Side-chain replacements in a nanobody against a lupin knottin

The starting design was a nanobody (VHH) modelled with its framework, CDR2 and CDR3 resting mainly against the strands of its target, a Lupinus protein of the knottin, scorpion toxin family.

Target sequence: MAEAFVKKMTLFIVVTLLVWKIQPAECNALNYPLSPCSQPDCMDNCKRILRELYIIGFCANISSCICIYI

Starting nanobody: DVQLVESGGGLVHPGGSLRLSCAASGRTSNIRVMGWFRQAPGKDREFVAAIILRSGSTYYADSVQGRFTISRDNDKNSVYLQMNSLKPEDTAVYYCAAAVVEYDDGELKVEDYWGRGTQVTVSS

Co-folded model of the target and the binder:
């Protein structure tokens, strides 16, 4: 049972990575808690966290920054 | 490289609706994200809505969630903002924005482009 679970997780990881590699780059999002959230601070934090994967950051509200990345 | 032209702004009473359009031209094939920001007098520019062009995934500021809808027409390289149940607090200049992602010499480059803006006024 433990070996079957590990094989399933390994296959899922490999398939996920292969799909990511052979598909055009897709954008993902993450929610970064930031209070207070300002547009410049949100963008700066998104760039720091995501570095070369960063696309854009924006405040959904005063306490939430959404980072879009590849 | 990329030009963005907004239209559809105007004056409307509270509770009314407006539809904004943003047409992109130039090197549009590498645009990955388009969206809307707004700026009211004396305030910082704030996020309104964004759409990932390939997937159609959408994101909204909490203040507009449920009232505004962003949509796309990839054939026309355009995005739209349907604004319903407008409030005086929605009064602002609305700017279209686009994030262009290019692969340059093995390195990912991101460029932001902005339109000139369109005025939306919600007033009795």
């Amino acid at each position: 049972m433990a070996e079957a679970f590990v094989k399933k997780m390994t296959l899922f990881i490999v398939v996920t990575l292969l799909v990511w590699k052979i598909q055009p780059a897709e954008c993902n999002a993450l929610n970064y808690p930031l209070s207070p959230c300002s547009q410049p601070d949100c963008m700066d934090n998104c760039k720091r966290i995501l570095r070369e994967l960063y696309i854009i950051g924006f405040c959904a509200n005063i306490s939430s920054c959404i980072c879009i990345y590849i | 490289d990329v030009q963005l032209v907004e239209s559809g702004g105007g004056l409307v009473h509270p509770g009314g609706s407006l539809r904004l359009s943003c047409a992109a031209s130039g090197r549009t094939s590498n645009i990955r994200v388009m969206g809307w920001f707004r700026q009211a007098p004396g305030k910082d520019r704030e996020f309104v809505a964004a759409i990932i062009l390939r997937s159609g995934s959408t994101y909204y500021a909490d203040s507009v969630q449920g009232r505004f809808t962003i949509s796309r027409d990839n054939d026309k390289n355009s995005v739209y903002l349907q604004m319903n149940s407008l409030k005086p607090e929605d009064t602002a200049v609305y700017y279209c924005a686009a994030a262009v992602v290019e692969y340059d010499d093995g390195e990912l480059k991101v460029e932001d482009y902005w339109g000139r803006g369109t005025q939306v006024t919600v007033s009795s």

All structures and binding changes here were predicted by a computational model, and none was observed. Numbering runs sequentially along each chain, without an antibody scheme.

The binder's Phe47, Ala50 and Tyr59 gathered around target Phe58, while its Asp62 hydrogen-bonded to target Ala60 and Asn61. CDR3 covered target Ile55 and Ile70. Each mutant was made from, and compared with, the best binder so far, called the incumbent.

The first mutant carried Val110Ile, at a CDR3 valine that lay against target Ile55. It ranked about level with the incumbent and was set aside. Isoleucine met the same residue, so its extra carbon apparently added little.

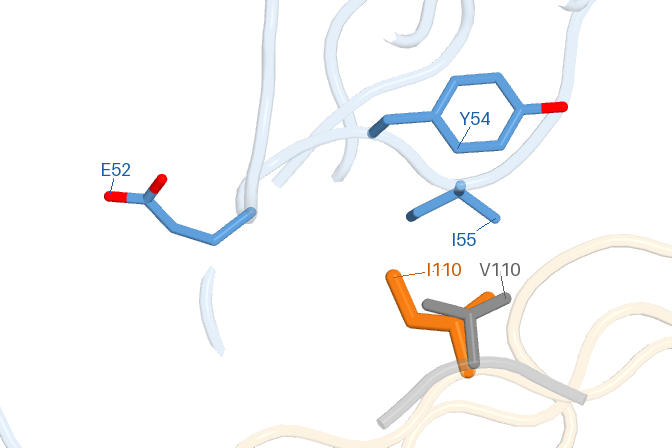
Val110Ile is shown with the old side chain in gray, the new in orange, and target Glu52, Tyr54 and Ile55 in blue. Only one of the repeated predictions is pictured each time, with dashes for its possible hydrogen bonds; some don't hold up in repeat predictions, and the text doesn't count them.

Arg54Ser removed a CDR2 arginine touching target Pro24, while Glu111Pro changed a CDR3 residue with no lasting target contact. Predicted binding was essentially unchanged, and the incumbent stayed. Ser54 only grazed target Ala25 and Glu26, and Pro111 found no partner, suggesting that neither original side chain was essential.

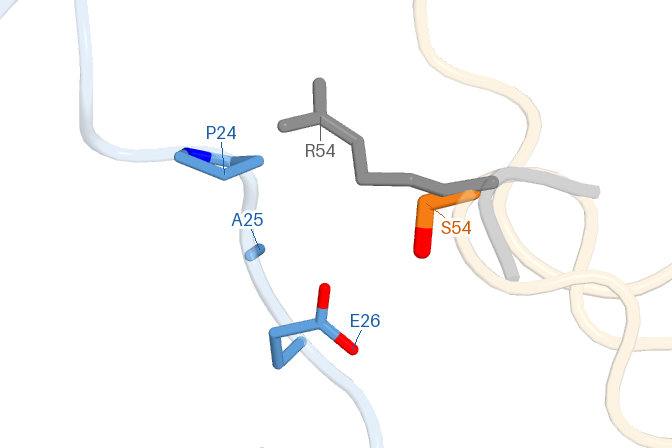
Arg54Ser is shown beside target Pro24, Ala25 and Glu26.

Ile52Asp and Arg54Ile altered the CDR2 residues that met target Cys27 and Pro24, respectively. The pair was computed to be unfavorable and was dropped. The model could not place this mutant reliably; a charge at a nonpolar contact was a plausible cause, though the replacements were not separated.

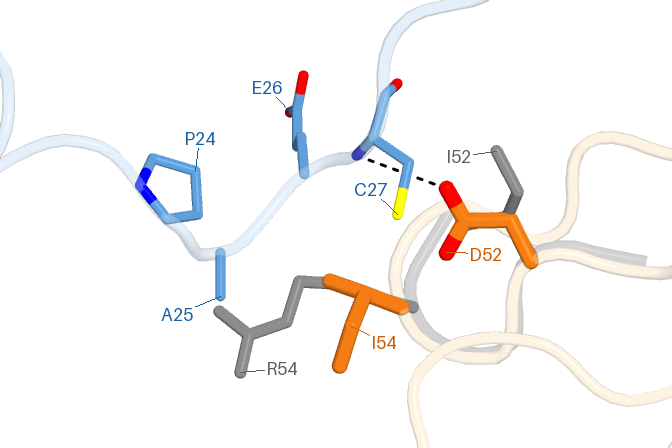
Ile52Asp and Arg54Ile are shown near target Pro24 through Cys27.

Leu108Lys replaced a CDR3 leucine that leaned on target Ile70. This mutant was predicted to bind more tightly and became the incumbent. Lysine kept that contact, added target Leu53, and hydrogen-bonded to the backbone of target Glu52, Leu53 and Tyr54. Its hydrocarbon stem probably stood in for leucine while its amino group reached carbonyl oxygens.

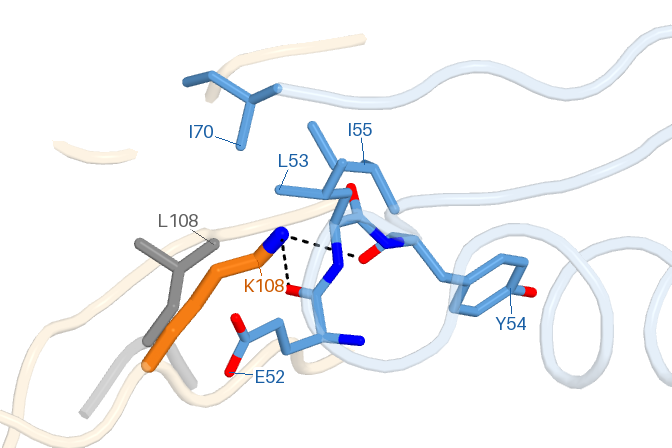
Leu108Lys is shown with target Glu52 through Ile55 and Ile70.

Arg54Thr came with Tyr59Glu in CDR2. The arginine had touched target Pro24, and the tyrosine had spanned target Ala29, Phe58, Ile66 and Ile68. The mutant ranked far worse and was discarded. No dependable pose emerged, but a carboxylate facing that hydrophobic patch seemed the likelier problem.

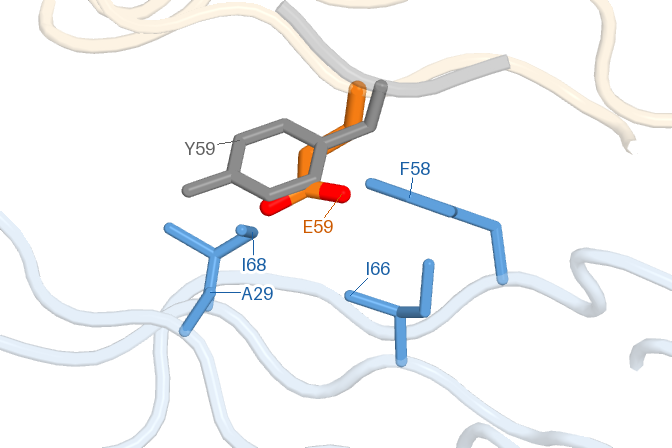
Tyr59Glu is shown against target Ala29, Phe58, Ile66 and Ile68.

Ala50Pro changed a small CDR2 residue tucked against target Phe58. By the model, the mutant was far less likely to bind, so alanine stayed. Its placement was uncertain; proline, which restricts the backbone and lacks an amide hydrogen, may have distorted this part of the binder.

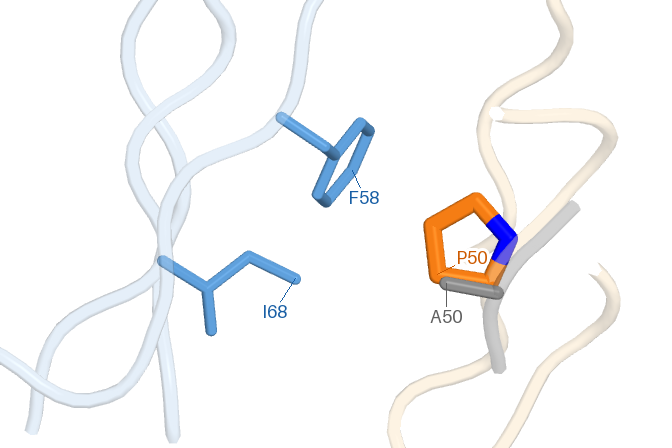
Ala50Pro is shown next to target Phe58 and Ile68.

Val110Ser returned to the CDR3 valine on target Ile55. It ranked better and was carried forward. Serine only brushed target Tyr54 and Ile55, but binder Ala99 gained contact with target Ile56, and binder Val101 with target Ile70. Binder Lys108 lost target Ile70 and its bond to target Leu53. The smaller residue may have let the loop resettle.

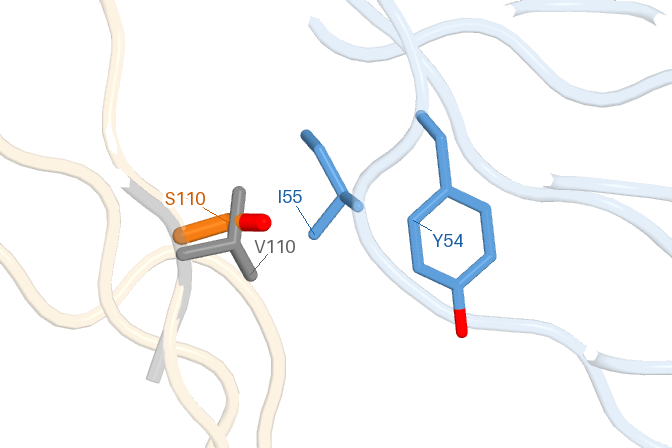
Val110Ser is shown beside target Tyr54 and Ile55.

Arg32Ser shortened a CDR1 arginine lying against target Cys27. Binding was predicted to be weaker, and arginine was retained. Serine made no persistent contact, presumably because it was too short to reach.

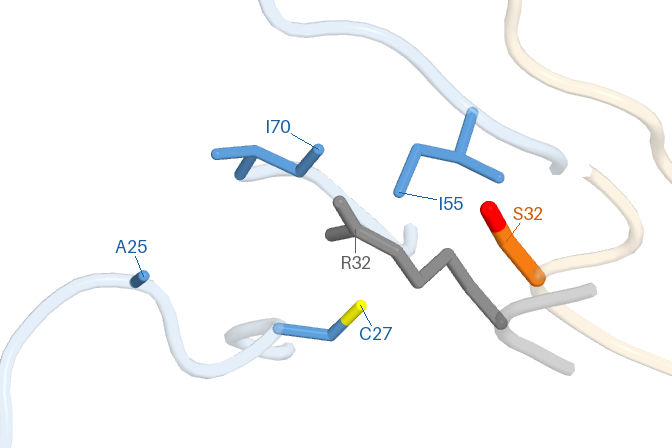
Arg32Ser is shown with target Ala25, Cys27, Ile55 and Ile70.

Tyr59Phe and Tyr103Phe removed hydroxyls from the ring on the target's Phe58 patch and from a CDR3 ring skimming target Ile70. The ranking hardly moved, and neither was kept. Phe59 preserved the tyrosine's contacts, suggesting that the ring mattered more than its hydroxyl. Phe103 had no steady partner, and binder Arg32 gained a hydrogen bond to the backbone of target Ala25.

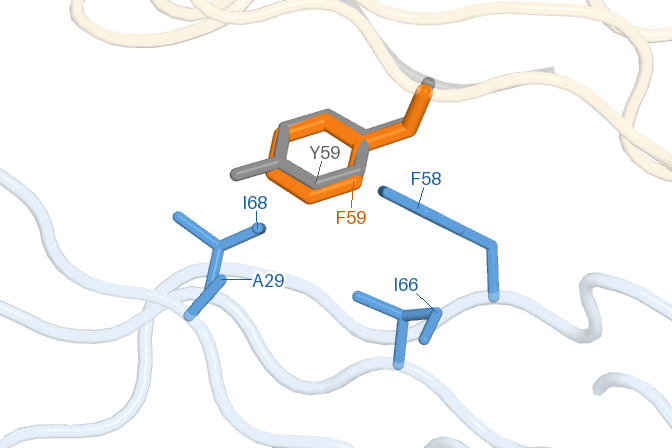
Tyr59Phe is shown against target Ala29, Phe58, Ile66 and Ile68.

Arg54Leu was paired with Asp112Phe. In this incumbent, the arginine touched target Pro24 and formed a salt bridge with Glu26, while the CDR3 aspartate grazed target Met43, Ile55 and Ile56. The mutant ranked worse and was dropped. Leu54 met target Pro24 and Glu26 without the salt bridge, and Phe112 reached target Ile56 as binder Ala99 lost it. Either the lost charge or crowding by the ring could have contributed.

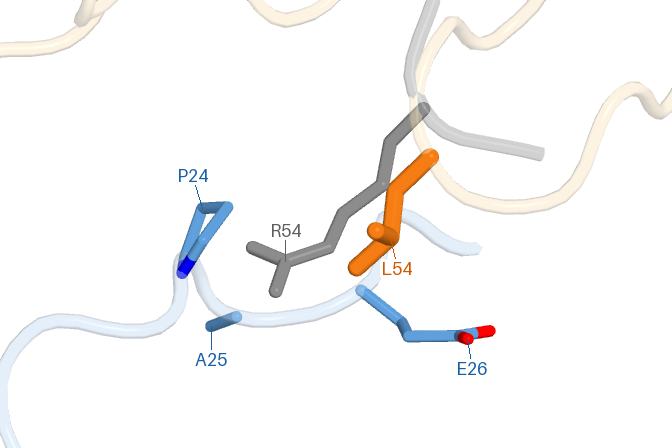
Arg54Leu is shown beside target Pro24, Ala25 and Glu26.

Ala99Ser and Tyr103Leu changed CDR3 residues that rested on target Ile56 and skimmed target Ile70, respectively. The pair was computed to be roughly neutral, leaving the incumbent in place. Ser99 only brushed target Ile55 and Ile56, and Leu103 made no stable contact. Binder Ser110 gained target Ile55, perhaps offsetting the loss of binder Lys108's contacts with target Glu52 through Tyr54.

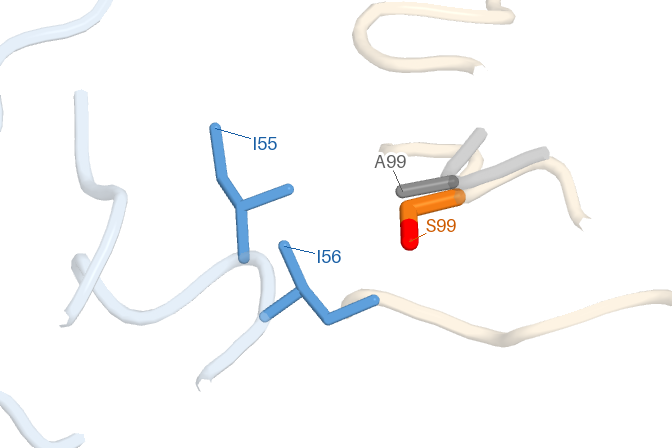
Ala99Ser is shown near target Ile55 and Ile56.

Glu107Arg and Asp112Leu replaced two CDR3 acids, the first without a regular partner and the second at the edge of target Met43, Ile55 and Ile56. The model judged this mutant more likely to bind, and it became the incumbent. Leu112 settled against target Met43 and Ile56, and Arg107 just reached target Glu52. Binder Lys108 and Ser110 gained hydrogen bonds to the backbone of target Leu53 and Tyr54, respectively, while binder Val101 left target Ile70. Leucine plausibly suited that nonpolar surface better than aspartate, but the gain belonged to the pair.

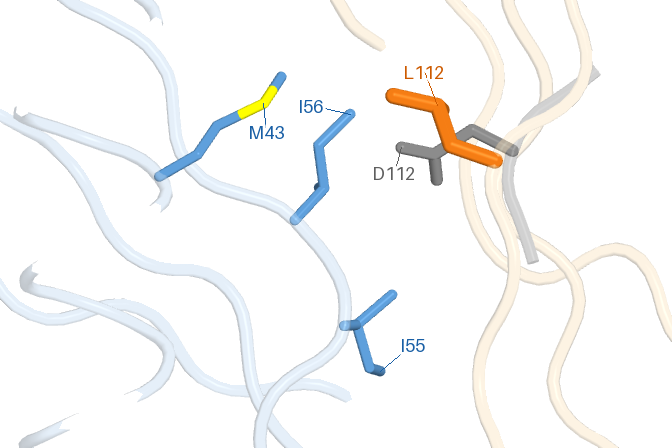
Asp112Leu is shown with target Met43, Ile55 and Ile56.

Arg54Lys exchanged an arginine that now touched target Pro24 and hydrogen-bonded to the backbone of target Ala25. Predicted binding stayed about the same, as did the incumbent. Lysine simply rested against Ala25, so that hydrogen bond seemed dispensable.

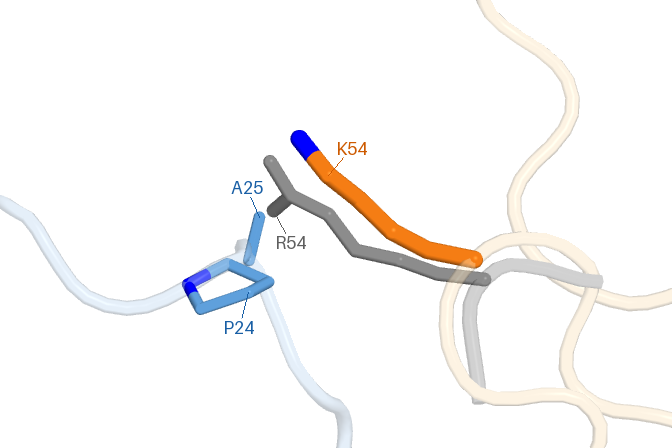
Arg54Lys is shown beside target Pro24 and Ala25.

Arg32Val and Val33Asp altered CDR1, where the arginine lightly met target Cys27 and Ile70 and the valine sat on target Ile56. The combination was computed to be strongly unfavorable and was rejected. With no trustworthy pose, the cause remained an inference: aspartate may have been buried against nonpolar surface, and shortening residue 32 may also have hurt.

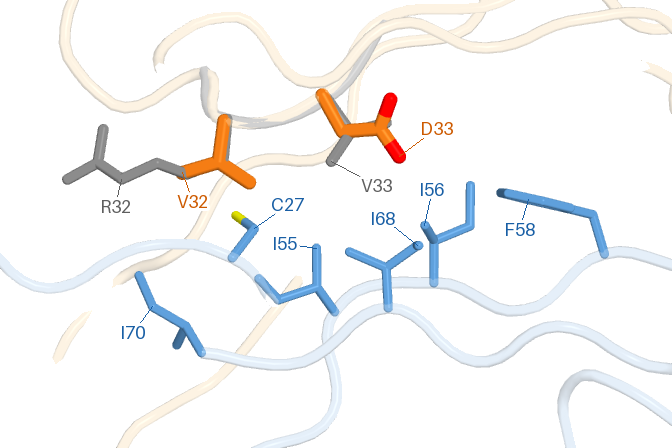
Val33Asp and Arg32Val are shown laid onto the incumbent's pose, near target Cys27, Ile56, Phe58 and Ile70.

Ile52Val trimmed a CDR2 contact with target Cys27 and Ile68, while Ala99Leu enlarged the residue on target Ile56. This mutant was predicted to bind far more weakly and was not kept. The model found no convincing placement. Leucine may have overfilled a tight space, although lost packing at position 52 could not be excluded.

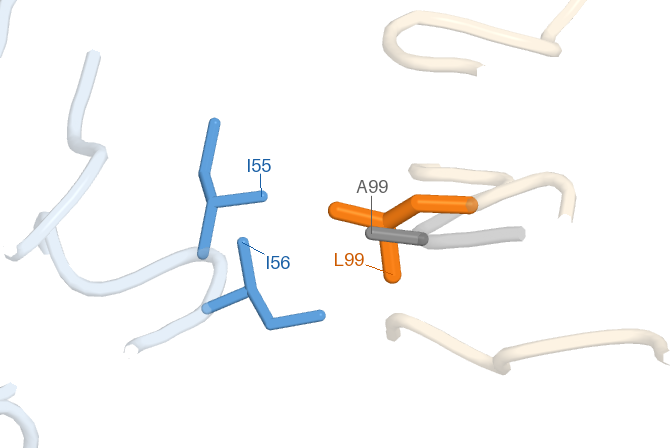
Ala99Leu is shown near target Ile55 and Ile56.

Tyr103Glu and Glu111Ser changed CDR3 residues that had no sustained target contact in the incumbent. The pair was computed to be favorable and was carried forward. Neither new residue engaged the target, and binder Lys108 lost its hydrogen bonds to the backbone of target Glu52 through Tyr54. The contacts did not explain this gain.

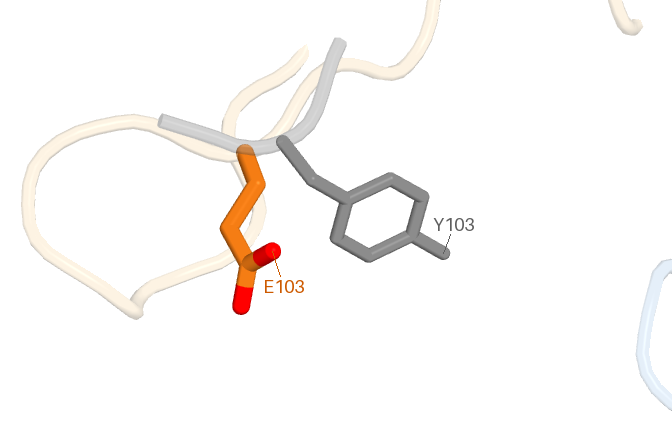
Tyr103Glu is shown with no target residue close enough to draw.

Tyr59Gln replaced the ring covering target Ala29, Phe58 and Ile68. It ranked far worse, and tyrosine stayed. Glutamine retained only Phe58, and binder Val33 lost target Ile56, although binder Ser110 gained a hydrogen bond to the backbone of target Ile55. A flexible polar chain apparently could not substitute for a broad aromatic face.

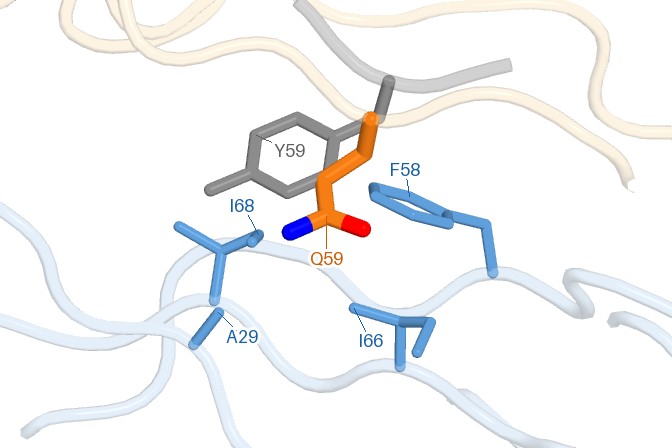
Tyr59Gln is shown against target Ala29, Phe58, Ile66 and Ile68.

Arg32Tyr changed the CDR1 arginine, by then only grazing target Cys27. By the model, the mutant was about as likely to bind, and it was not adopted. Tyrosine lay against target Cys27 and Ile55, and binder Ser110's hydrogen bond shifted from the backbone of target Tyr54 to Ile55. The added contact brought no evident benefit.

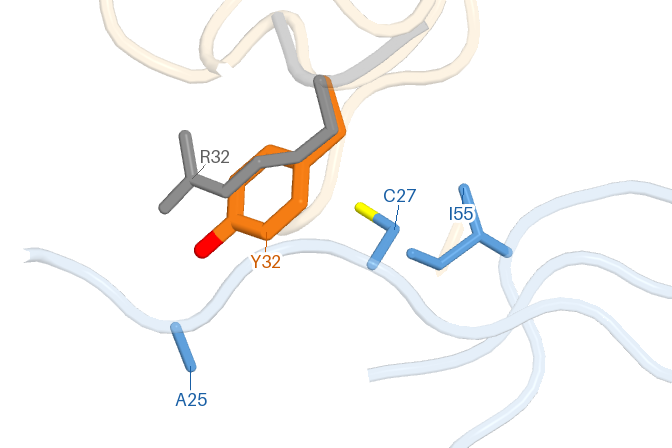
Arg32Tyr is shown with target Ala25, Cys27 and Ile55.

The best design overall combined Tyr103Glu, Glu107Arg, Leu108Lys, Val110Ser, Glu111Ser and Asp112Leu, all in CDR3. It ranked far better than the start, and its confidently modelled interface included a salt bridge from binder Arg107 to target Glu52.

Final nanobody: DVQLVESGGGLVHPGGSLRLSCAASGRTSNIRVMGWFRQAPGKDREFVAAIILRSGSTYYADSVQGRFTISRDNDKNSVYLQMNSLKPEDTAVYYCAAAVVEEDDGRKKSSLYWGRGTQVTVSS

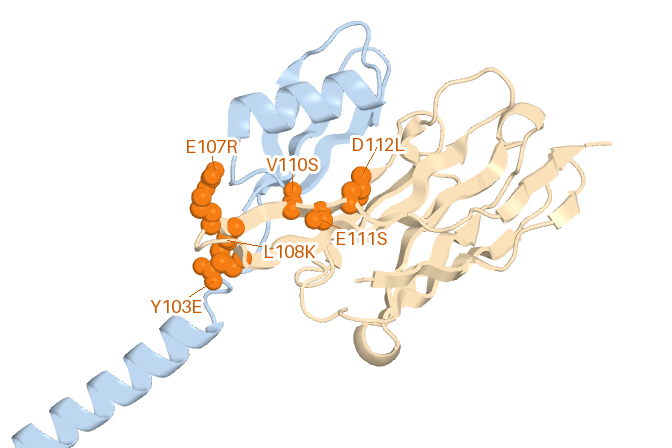
The whole final complex is shown with the target in pale blue, the binder in pale orange, and side chains that differ from the start as orange spheres.

The predictions favored a binder that covered the target's hydrophobic strands. Around target Phe58, that meant binder Phe37 and Phe47, a small Ala50, and an aromatic ring at 59, either tyrosine or phenylalanine, with binder Asp62 bonding to target Ala60 and Asn61 nearby. Around target Ile56, it meant compact residues at binder 33 and 99, and a leucine at 112 that also reached target Met43. Toward target Glu52 through Ile55, the model preferred lysine at binder 108, a small serine at 110 and, tested only alongside Leu112, arginine at 107. Binder position 32 appeared to need a long or large side chain, while 54 tolerated serine or lysine.

The predictions disfavored glutamine at binder 59, proline at 50 and serine at 32. On the weaker evidence of paired replacements, they also argued against acids at 33, 52 or 59, leucine at 99 and phenylalanine at 112.